The target is a bacterial protein annotated as carbon monoxide dehydrogenase, and the chain used here may be just one domain of it. The binder is a 79-residue minibinder with two helices.

Target sequence: MKIEGSYTFQAPREKVWTALLDPQIIAQCVPGCEGLKEVGPDQYEATMKIGIASVQGAYKGKIRIKDKRAPEHYVLSGEGTGGPGFMQGDVAIDLTEENGKTILKYSAEPKIGGLIAGLGQRMLGGVAKMMVEQFFKKVESLV

Starting binder: SPHSEEEEIEEALIFTIAFLEIMLKFLEEMLYEVKEKLDESEEDDGTDEKEERIEELEEMIPYVKKMRDELVKLLKARQ

Predicted complex (target, then binder):
Amino acid sequence: MKIEGSYTFQAPREKVWTALLDPQIIAQCVPGCEGLKEVGPDQYEATMKIGIASVQGAYKGKIRIKDKRAPEHYVLSGEGTGGPGFMQGDVAIDLTEENGKTILKYSAEPKIGGLIAGLGQRMLGGVAKMMVEQFFKKVESLV
Amino acid sequence: SPHSEEEEIEEALIFTIAFLEIMLKFLEEMLYEVKEKLDESEEDDGTDEKEERIEELEEMIPYVKKMRDELVKLLKARQ
């Protein structure tokens, strides 16, 4: 499955870059995120509150930023998202500036297996694009 | 090892259920916001687009909920 698209921020690239790499801003943009803590250089641990059945409680995930070229490019890599039969992959983020606005292009080719594949590729792709759009909209409100 | 394999399956179920919950939170938040903007009636353009977005969300959310609920049942059966 390939997930790609773009989002246009009504802000200069340097401001968008700063917001995207600010863990306090990013934590506000993910529902259920209680915090995003830097645990090493370009390494973060997210704490997520989950409130359903056997998964009730706090869940932790690890995130790494790779290939960073400020203010135009980075790769987002999930550490610990690769449980057996789950999603693996990196997300490439590219920023360009036109007329004082920032065009963000994202690209991922996650390997989705096991249980989540039951949603189907089209449904997963549609949901993923909506989630990404909502996420960037929230980030823009905090730029 | 067989012990490690069963733990990996249960961990995959738990993680997948958690991921679906996050998806649902995003989708339900989007649905609420689009419906709220549609009710405001202060902007004329984009009404058809908002209604189409609502239809998409109202179609997707039940499918994601159904999958989550099926995985929760599977997890409970293993415990």

The site on the target is largely hydrophobic. Its helices supply Leu115, Ile116, Leu119, Met123, Val127, Met130, Met131 and Phe135, its strands add Met48, Ile50, Phe86 and Met87, and its loops contribute Pro31, Ile52, Val55 and Pro84. The target's Arg122, Glu133, Gln134, Lys137 and Lys138 offer charged and polar partners.

All structures and binding changes here are computed, with nothing measured. Each design is built on the current lead, meaning the best design so far, and compared with it. Substitutions always refer to the binder.

## Design 1: Leu57Val/Leu71Ile

With Leu57Val/Leu71Ile, predicted binding holds steady versus the starting design, which remains the lead. Both positions are in the binder's second helix. Val57 rests against the target's Met130 as the leucine does, and Ile71 keeps the contact with the target's Leu115. Elsewhere, the binder's Glu21 gains a hydrogen bond to the backbone of target Gly51, and its Leu75 reaches target Val55, with no net benefit. These conservative swaps seem to preserve the hydrophobic cover.

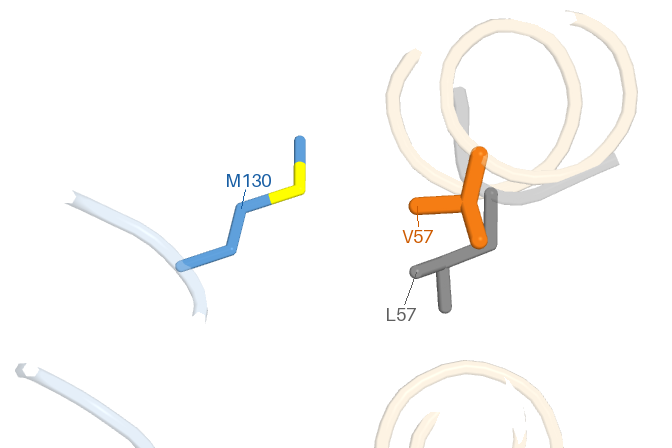
Leu57Val beside the target's Met130, with the old side chain in gray, the new one in orange and target residues in blue. These views use one predicted model apiece and draw its polar contacts as dashes; the text follows the consensus of the predictions, so the two can differ.

## Design 2: Lys76Phe

The modelled interaction between the target and the Lys76Phe variant is essentially unaffected. Near the end of the second helix, Lys76 only grazes the target's Ala53 and Ser54, whereas phenylalanine lies against Ser54. A small polar loop residue probably gives an aromatic ring little to bury itself against, so the lead keeps its lysine.

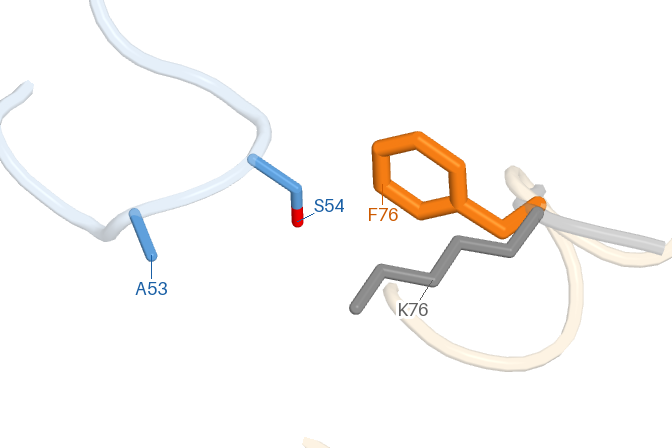
Lys76Phe with the target's Ala53 and Ser54.

## Design 3: Glu21Gln/Ser41Glu

The Glu21Gln/Ser41Glu variant's predicted affinity stays level with the current lead. Glu21, in the first helix, leans on the target's Ile52, and glutamine makes only a glancing contact there. Position 41, in the binder's loop, has no persistent target contact as either serine or glutamate. Neither change involves a salt bridge to the target, which may be why shifting these charges matters so little. Neither is kept.

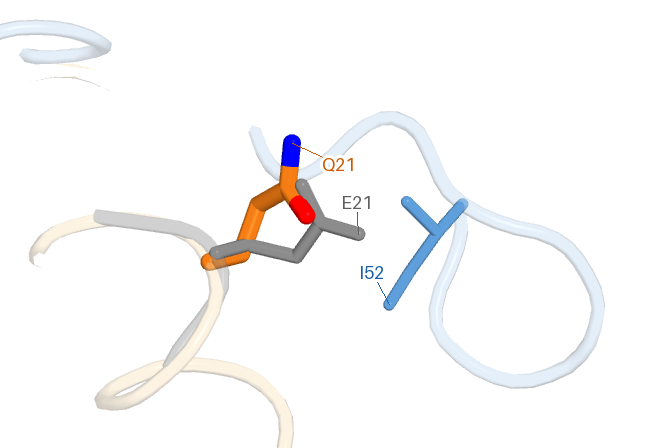
Glu21Gln next to the target's Ile52.

## Design 4: Tyr63Leu

Tyr63Leu is expected to make the binder neither tighter nor looser. Both side chains sit against the target's Met123 from the second helix. That suggests a nonpolar surface is enough here, with little owed to the ring or hydroxyl. Tyr63 stays in the lead.

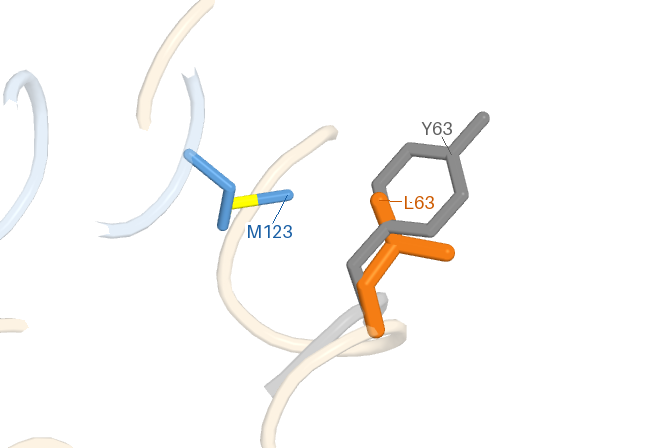
Tyr63Leu beside the target's Met123.

## Design 5: Leu27Tyr

With Leu27Tyr, predicted binding deteriorates sharply versus the current lead. Leu27 extends from the first helix onto the target's Val127 and Met130. The tyrosine variant cannot be placed on the target with confidence, so there are no new contacts to interpret. A plausible reading is that a long, rigid ring with a polar tip does not fit the space leucine fills. The substitution is dropped.

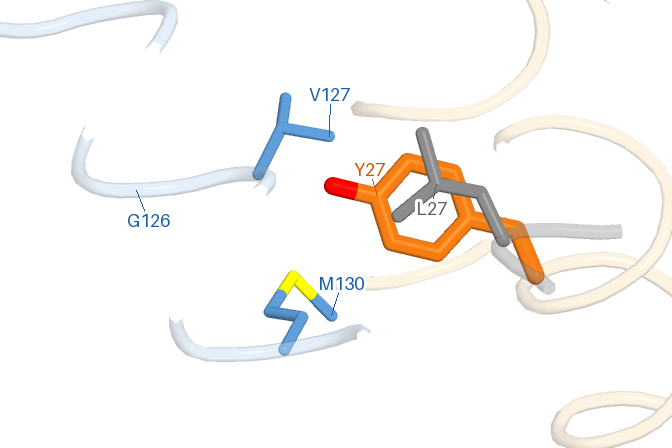
Leu27Tyr with the target's Gly126, Val127 and Met130.

## Design 6: Glu33Ile

The computed interaction between the target and the Glu33Ile variant suffers. Glu33, in the first helix, hydrogen bonds to the target's Gln134 and forms a salt bridge with its Lys137. Isoleucine can do neither. The variant's placement is too uncertain to read contacts from, so blaming the loss of those polar links is an inference. The lead is unchanged.

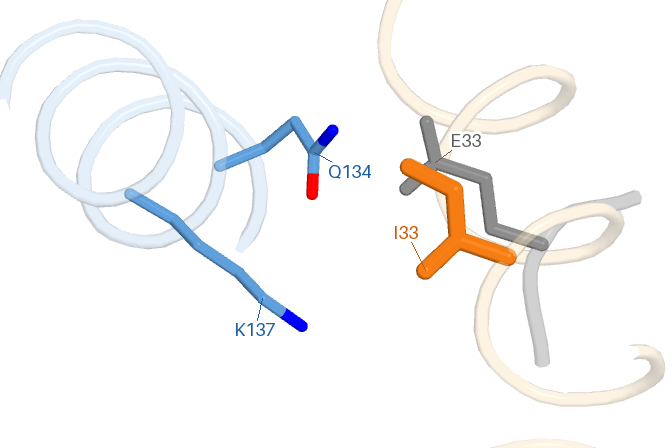
Glu33Ile near the target's Gln134 and Lys137.

## Design 7: Ala12Asp

The Ala12Asp variant's predicted affinity rises above the current lead. Early in the first helix, Ala12 just brushes the target's Pro84 and Leu115. Aspartate also touches them lightly and adds Gly114. Farther along, the binder's Met23 picks up target Leu119 and its Glu29 settles against target Lys138, while its Met67 loses target Leu115.

These contacts don't clearly explain the gain. One possibility is that the carboxylate suits the exposed backbone NH groups where a target helix begins, around Leu115. This design becomes the lead.

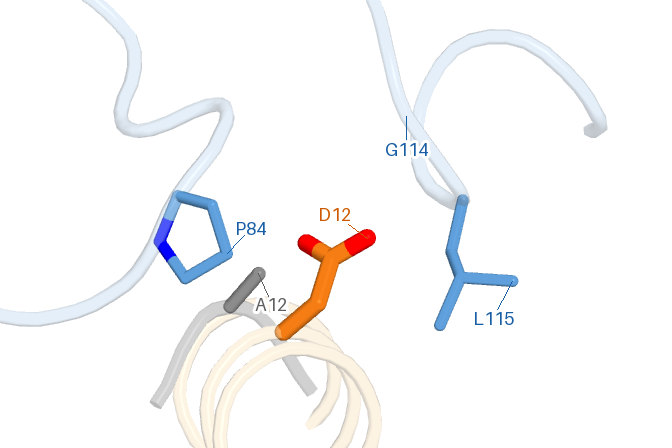
Ala12Asp with the target's Pro84, Gly114 and Leu115.

## Design 8: Leu27Ile

Leu27Ile is predicted to make the binder looser than the current lead. Where leucine reaches the target's Val127 and Met130, isoleucine holds no consistent target contact. The binder's Ile17, Met23 and Phe26 also lose the target's Val55, Leu119 and Phe135, respectively, although its Phe15 gains target Tyr59.

Isoleucine is the same size as leucine but branches closer to the backbone. Taken with the tyrosine result, this suggests that position 27 depends on shape as well as hydrophobicity. Leu27 stays.

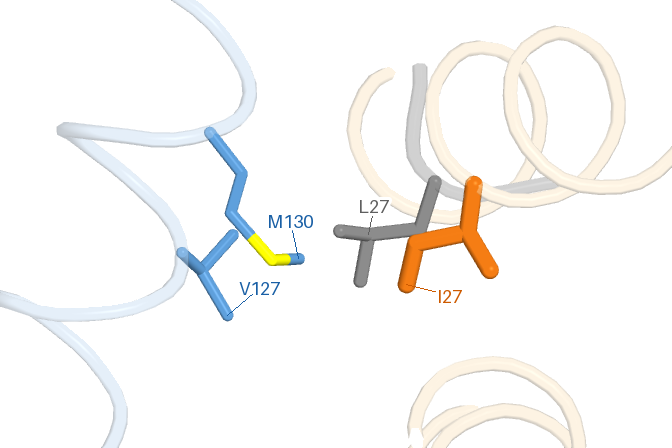
Leu27Ile beside the target's Val127 and Met130.

## Design 9: Lys25Leu/Glu33Lys

With Lys25Leu/Glu33Lys, modelled binding falls far below the current lead. In the first helix, Leu25 keeps the lysine's contact with the target's Pro31. Lys33, however, merely skims target Gln134, and both the hydrogen bond and the salt bridge are gone. The binder's Leu27, Glu29 and Arg68 also lose their packing against the target's Met130, Lys138 and Ile52, respectively.

The charge reversal near the target's Lys137 is the likelier culprit, but Lys25Leu is not tested alone and may share the blame. Both are discarded.

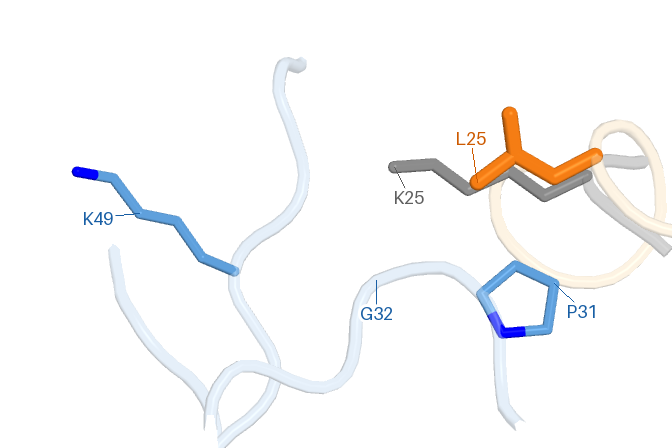
Lys25Leu with the target's Pro31, Gly32 and Lys49.

## Design 10: Glu33Ile

The predicted interaction suffers when Glu33Ile is made on the lead carrying Asp12. Isoleucine finds no lasting target contact to replace the glutamate's links to target Gln134 and Lys137. The binder's Phe26 also comes away from target Phe135, its Glu29 from target Lys138 and its Arg68 from target Ile52. The same loss on two backgrounds supports the idea that this polar patch needs an acidic partner, and Glu33 is retained.

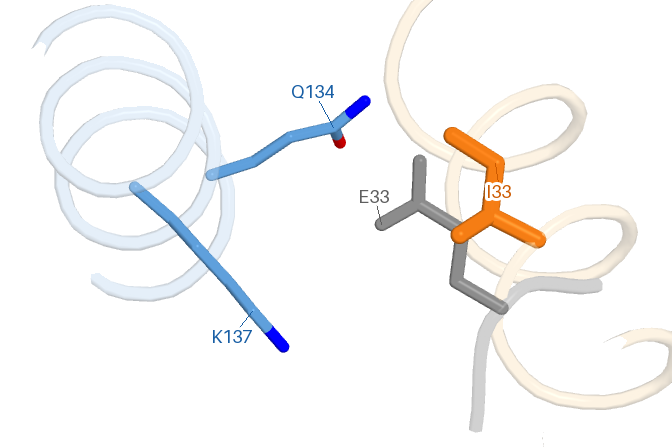
Glu33Ile with the target's Gln134 and Lys137.

## Design 11: Asp12Arg/Arg53Thr

The Asp12Arg/Arg53Thr variant's expected affinity sinks below the current lead. Arg12 lies against the target's Pro84 but gives up aspartate's light contacts with Gly114 and Leu115. In the second helix, Arg53 rests on target Met130 and forms a salt bridge with target Glu133, and the much shorter threonine does neither. The binder's Glu29 also loses a hydrogen bond to target Gln134. Either substitution could account for the decline, and neither goes forward.

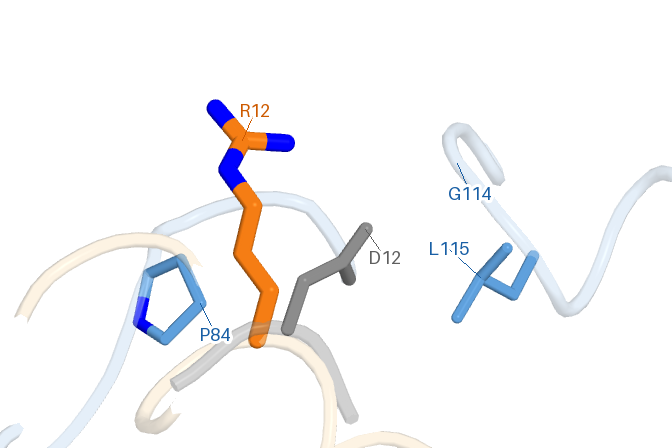
Asp12Arg with the target's Pro84, Gly114 and Leu115.

## Design 12: Phe19Val/Met60Tyr

Phe19Val/Met60Tyr is predicted to make the binder tighter than the current lead. In the first helix, Val19 still meets the target's Met87 and Ile116 despite its smaller size. In the second, Tyr60 covers the same target residues as methionine: Met123, Gly126, Val127 and Met130. The binder's Glu59 gains a salt bridge with target Arg122, while its Ile17 loses target Val55 and its Glu29 no longer rests against target Lys138.

A flat ring may lie well over the target helix where glycine leaves room, and the new salt bridge may help too. The credit cannot be divided between the substitutions, and both pass into the new lead.

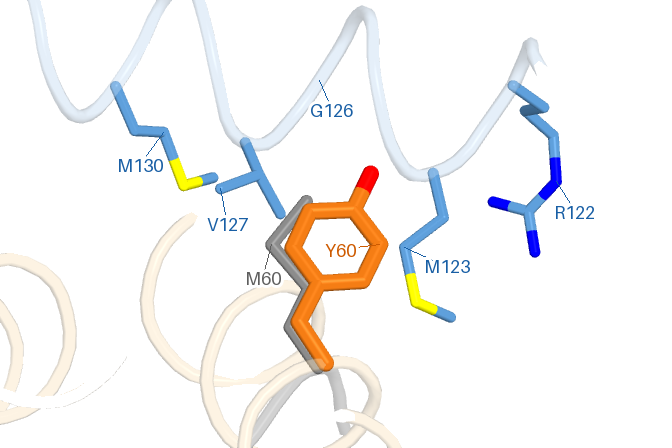
Met60Tyr with the target's Arg122, Met123, Gly126, Val127 and Met130.

## Design 13: Tyr60Trp

With Tyr60Trp, computed binding weakens versus the current lead. Tryptophan touches the same stretch of target helix as tyrosine, from Met123 to Met130, but the salt bridge between binder Glu59 and target Arg122 disappears. The bulkier ring may disturb the local fit enough to separate that pair. Tyr60 is kept.

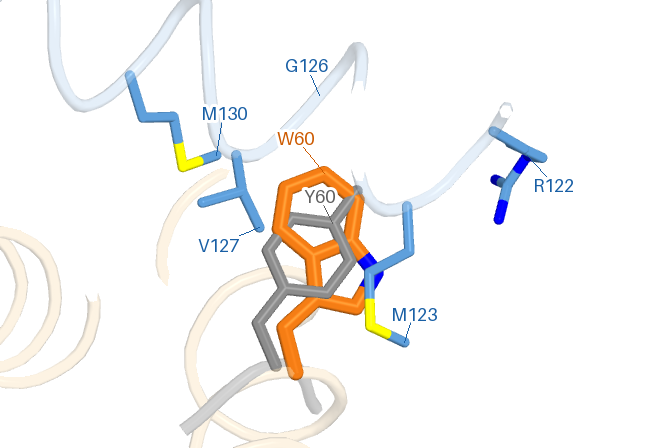
Tyr60Trp with the target's Arg122, Met123, Gly126, Val127 and Met130.

## Design 14: Leu57Arg

The modelled interaction between the target and the Leu57Arg variant suffers. Arginine still lies against the target's Met130, but the binder's Leu27 and Arg53 both lose that methionine, and Arg53 loses its salt bridge to target Glu133. New contacts from binder Asp12 to target Gly114 and from binder Phe26 to target Val30 do not compensate.

Since valine is tolerated here in design 1, the trouble is probably arginine's length and charge, one helical turn from the positive Arg53. Leu57 remains.

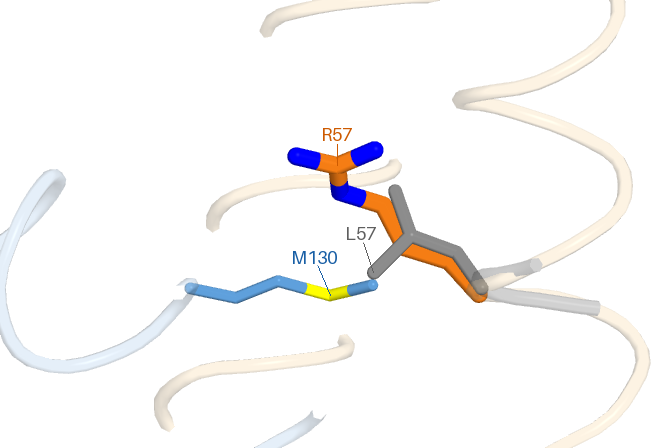
Leu57Arg beside the target's Met130.

## Design 15: Gln79Asn

The Gln79Asn variant's predicted affinity stays about level with the current lead. Gln79, the binder's C-terminal residue, hydrogen bonds to the target's Ser54, while the shorter asparagine has no stable target contact. Elsewhere, binder Met67 gains target Gly118. An exposed hydrogen bond at a chain end competes with water and is probably worth little. The lead keeps Gln79.

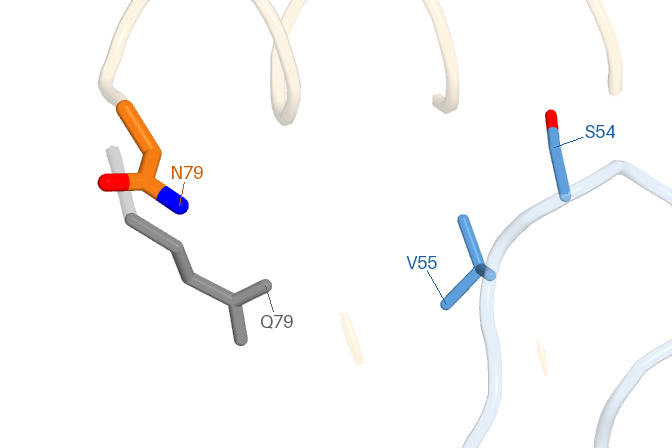
Gln79Asn near the target's Ser54 and Val55.

## Design 16: Leu13Ala

Leu13Ala is expected to make the binder tighter than the current lead. Leu13, in the first helix, presses against the target's Leu115, which alanine hardly reaches. Its neighbors gain contacts, though: the binder's Glu11 with target Pro84, Asp12 with target Gly114 and Phe15 with target Gly85. Removing bulk seems to let this end of the helix settle closer to the target's loops. Ala13 is carried forward.

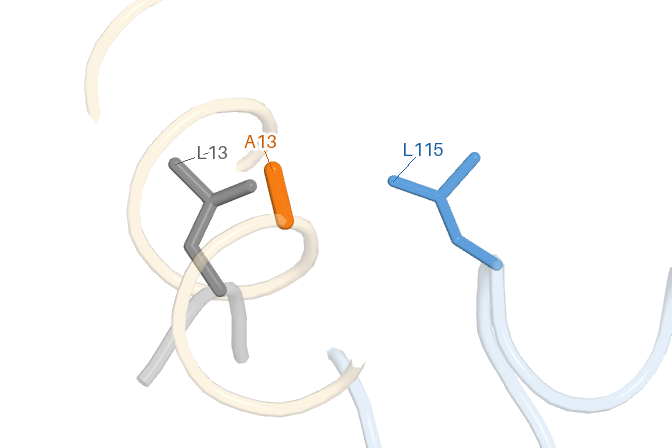
Leu13Ala beside the target's Leu115.

## What this target wants from a binder

The best design overall carries Ala12Asp/Leu13Ala/Phe19Val/Met60Tyr. It is predicted to bind far better than the starting design, and its interface is modelled with confidence.

Final binder: SPHSEEEEIEEDAIFTIAVLEIMLKFLEEMLYEVKEKLDESEEDDGTDEKEERIEELEEYIPYVKKMRDELVKLLKARQ

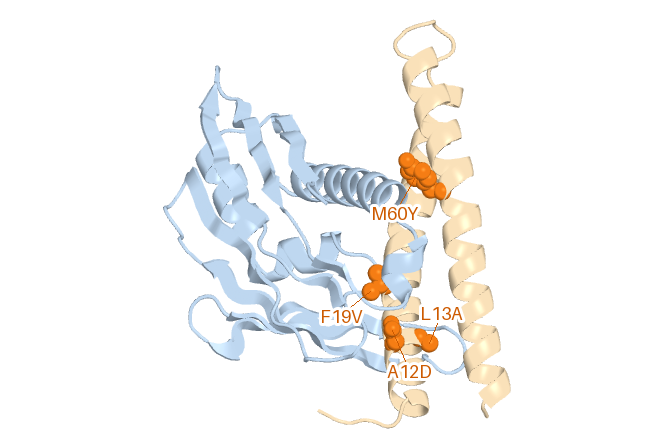
The final complex, with the target in pale blue, the binder in pale orange and the side chains that differ from the start as orange spheres.

The predictions favor a hydrophobic first helix laid along the site. The binder's Phe15, Val19, Ile22, Met23 and Phe26 cover the target's Phe86, Met87, Ile116, Met48, Met131 and Phe135, though of these positions only 19 is varied. Position 27 prefers leucine against target Val127 and Met130. Early in that helix, short side chains do well: alanine at 13 and aspartate at 12, which in the final model hydrogen bonds to the backbone of target Leu115.

On the second helix, the predictions favor a modest aliphatic residue at 57 and tyrosine at 60, the latter introduced together with Val19. Around this hydrophobic center they favor complementary charges, with binder Glu33 facing target Gln134 and Lys137. Salt bridges from binder Glu29, Arg53 and Glu59 to target Lys138, Glu133 and Arg122, respectively, also look worth keeping, although none is tested in isolation.

The changes tried at binder positions 21, 41, 63, 71, 76 and 79 make little predicted difference. The predictions argue against tyrosine or isoleucine at 27, removing or reversing the charge at 33, arginine at 57 and tryptophan at 60.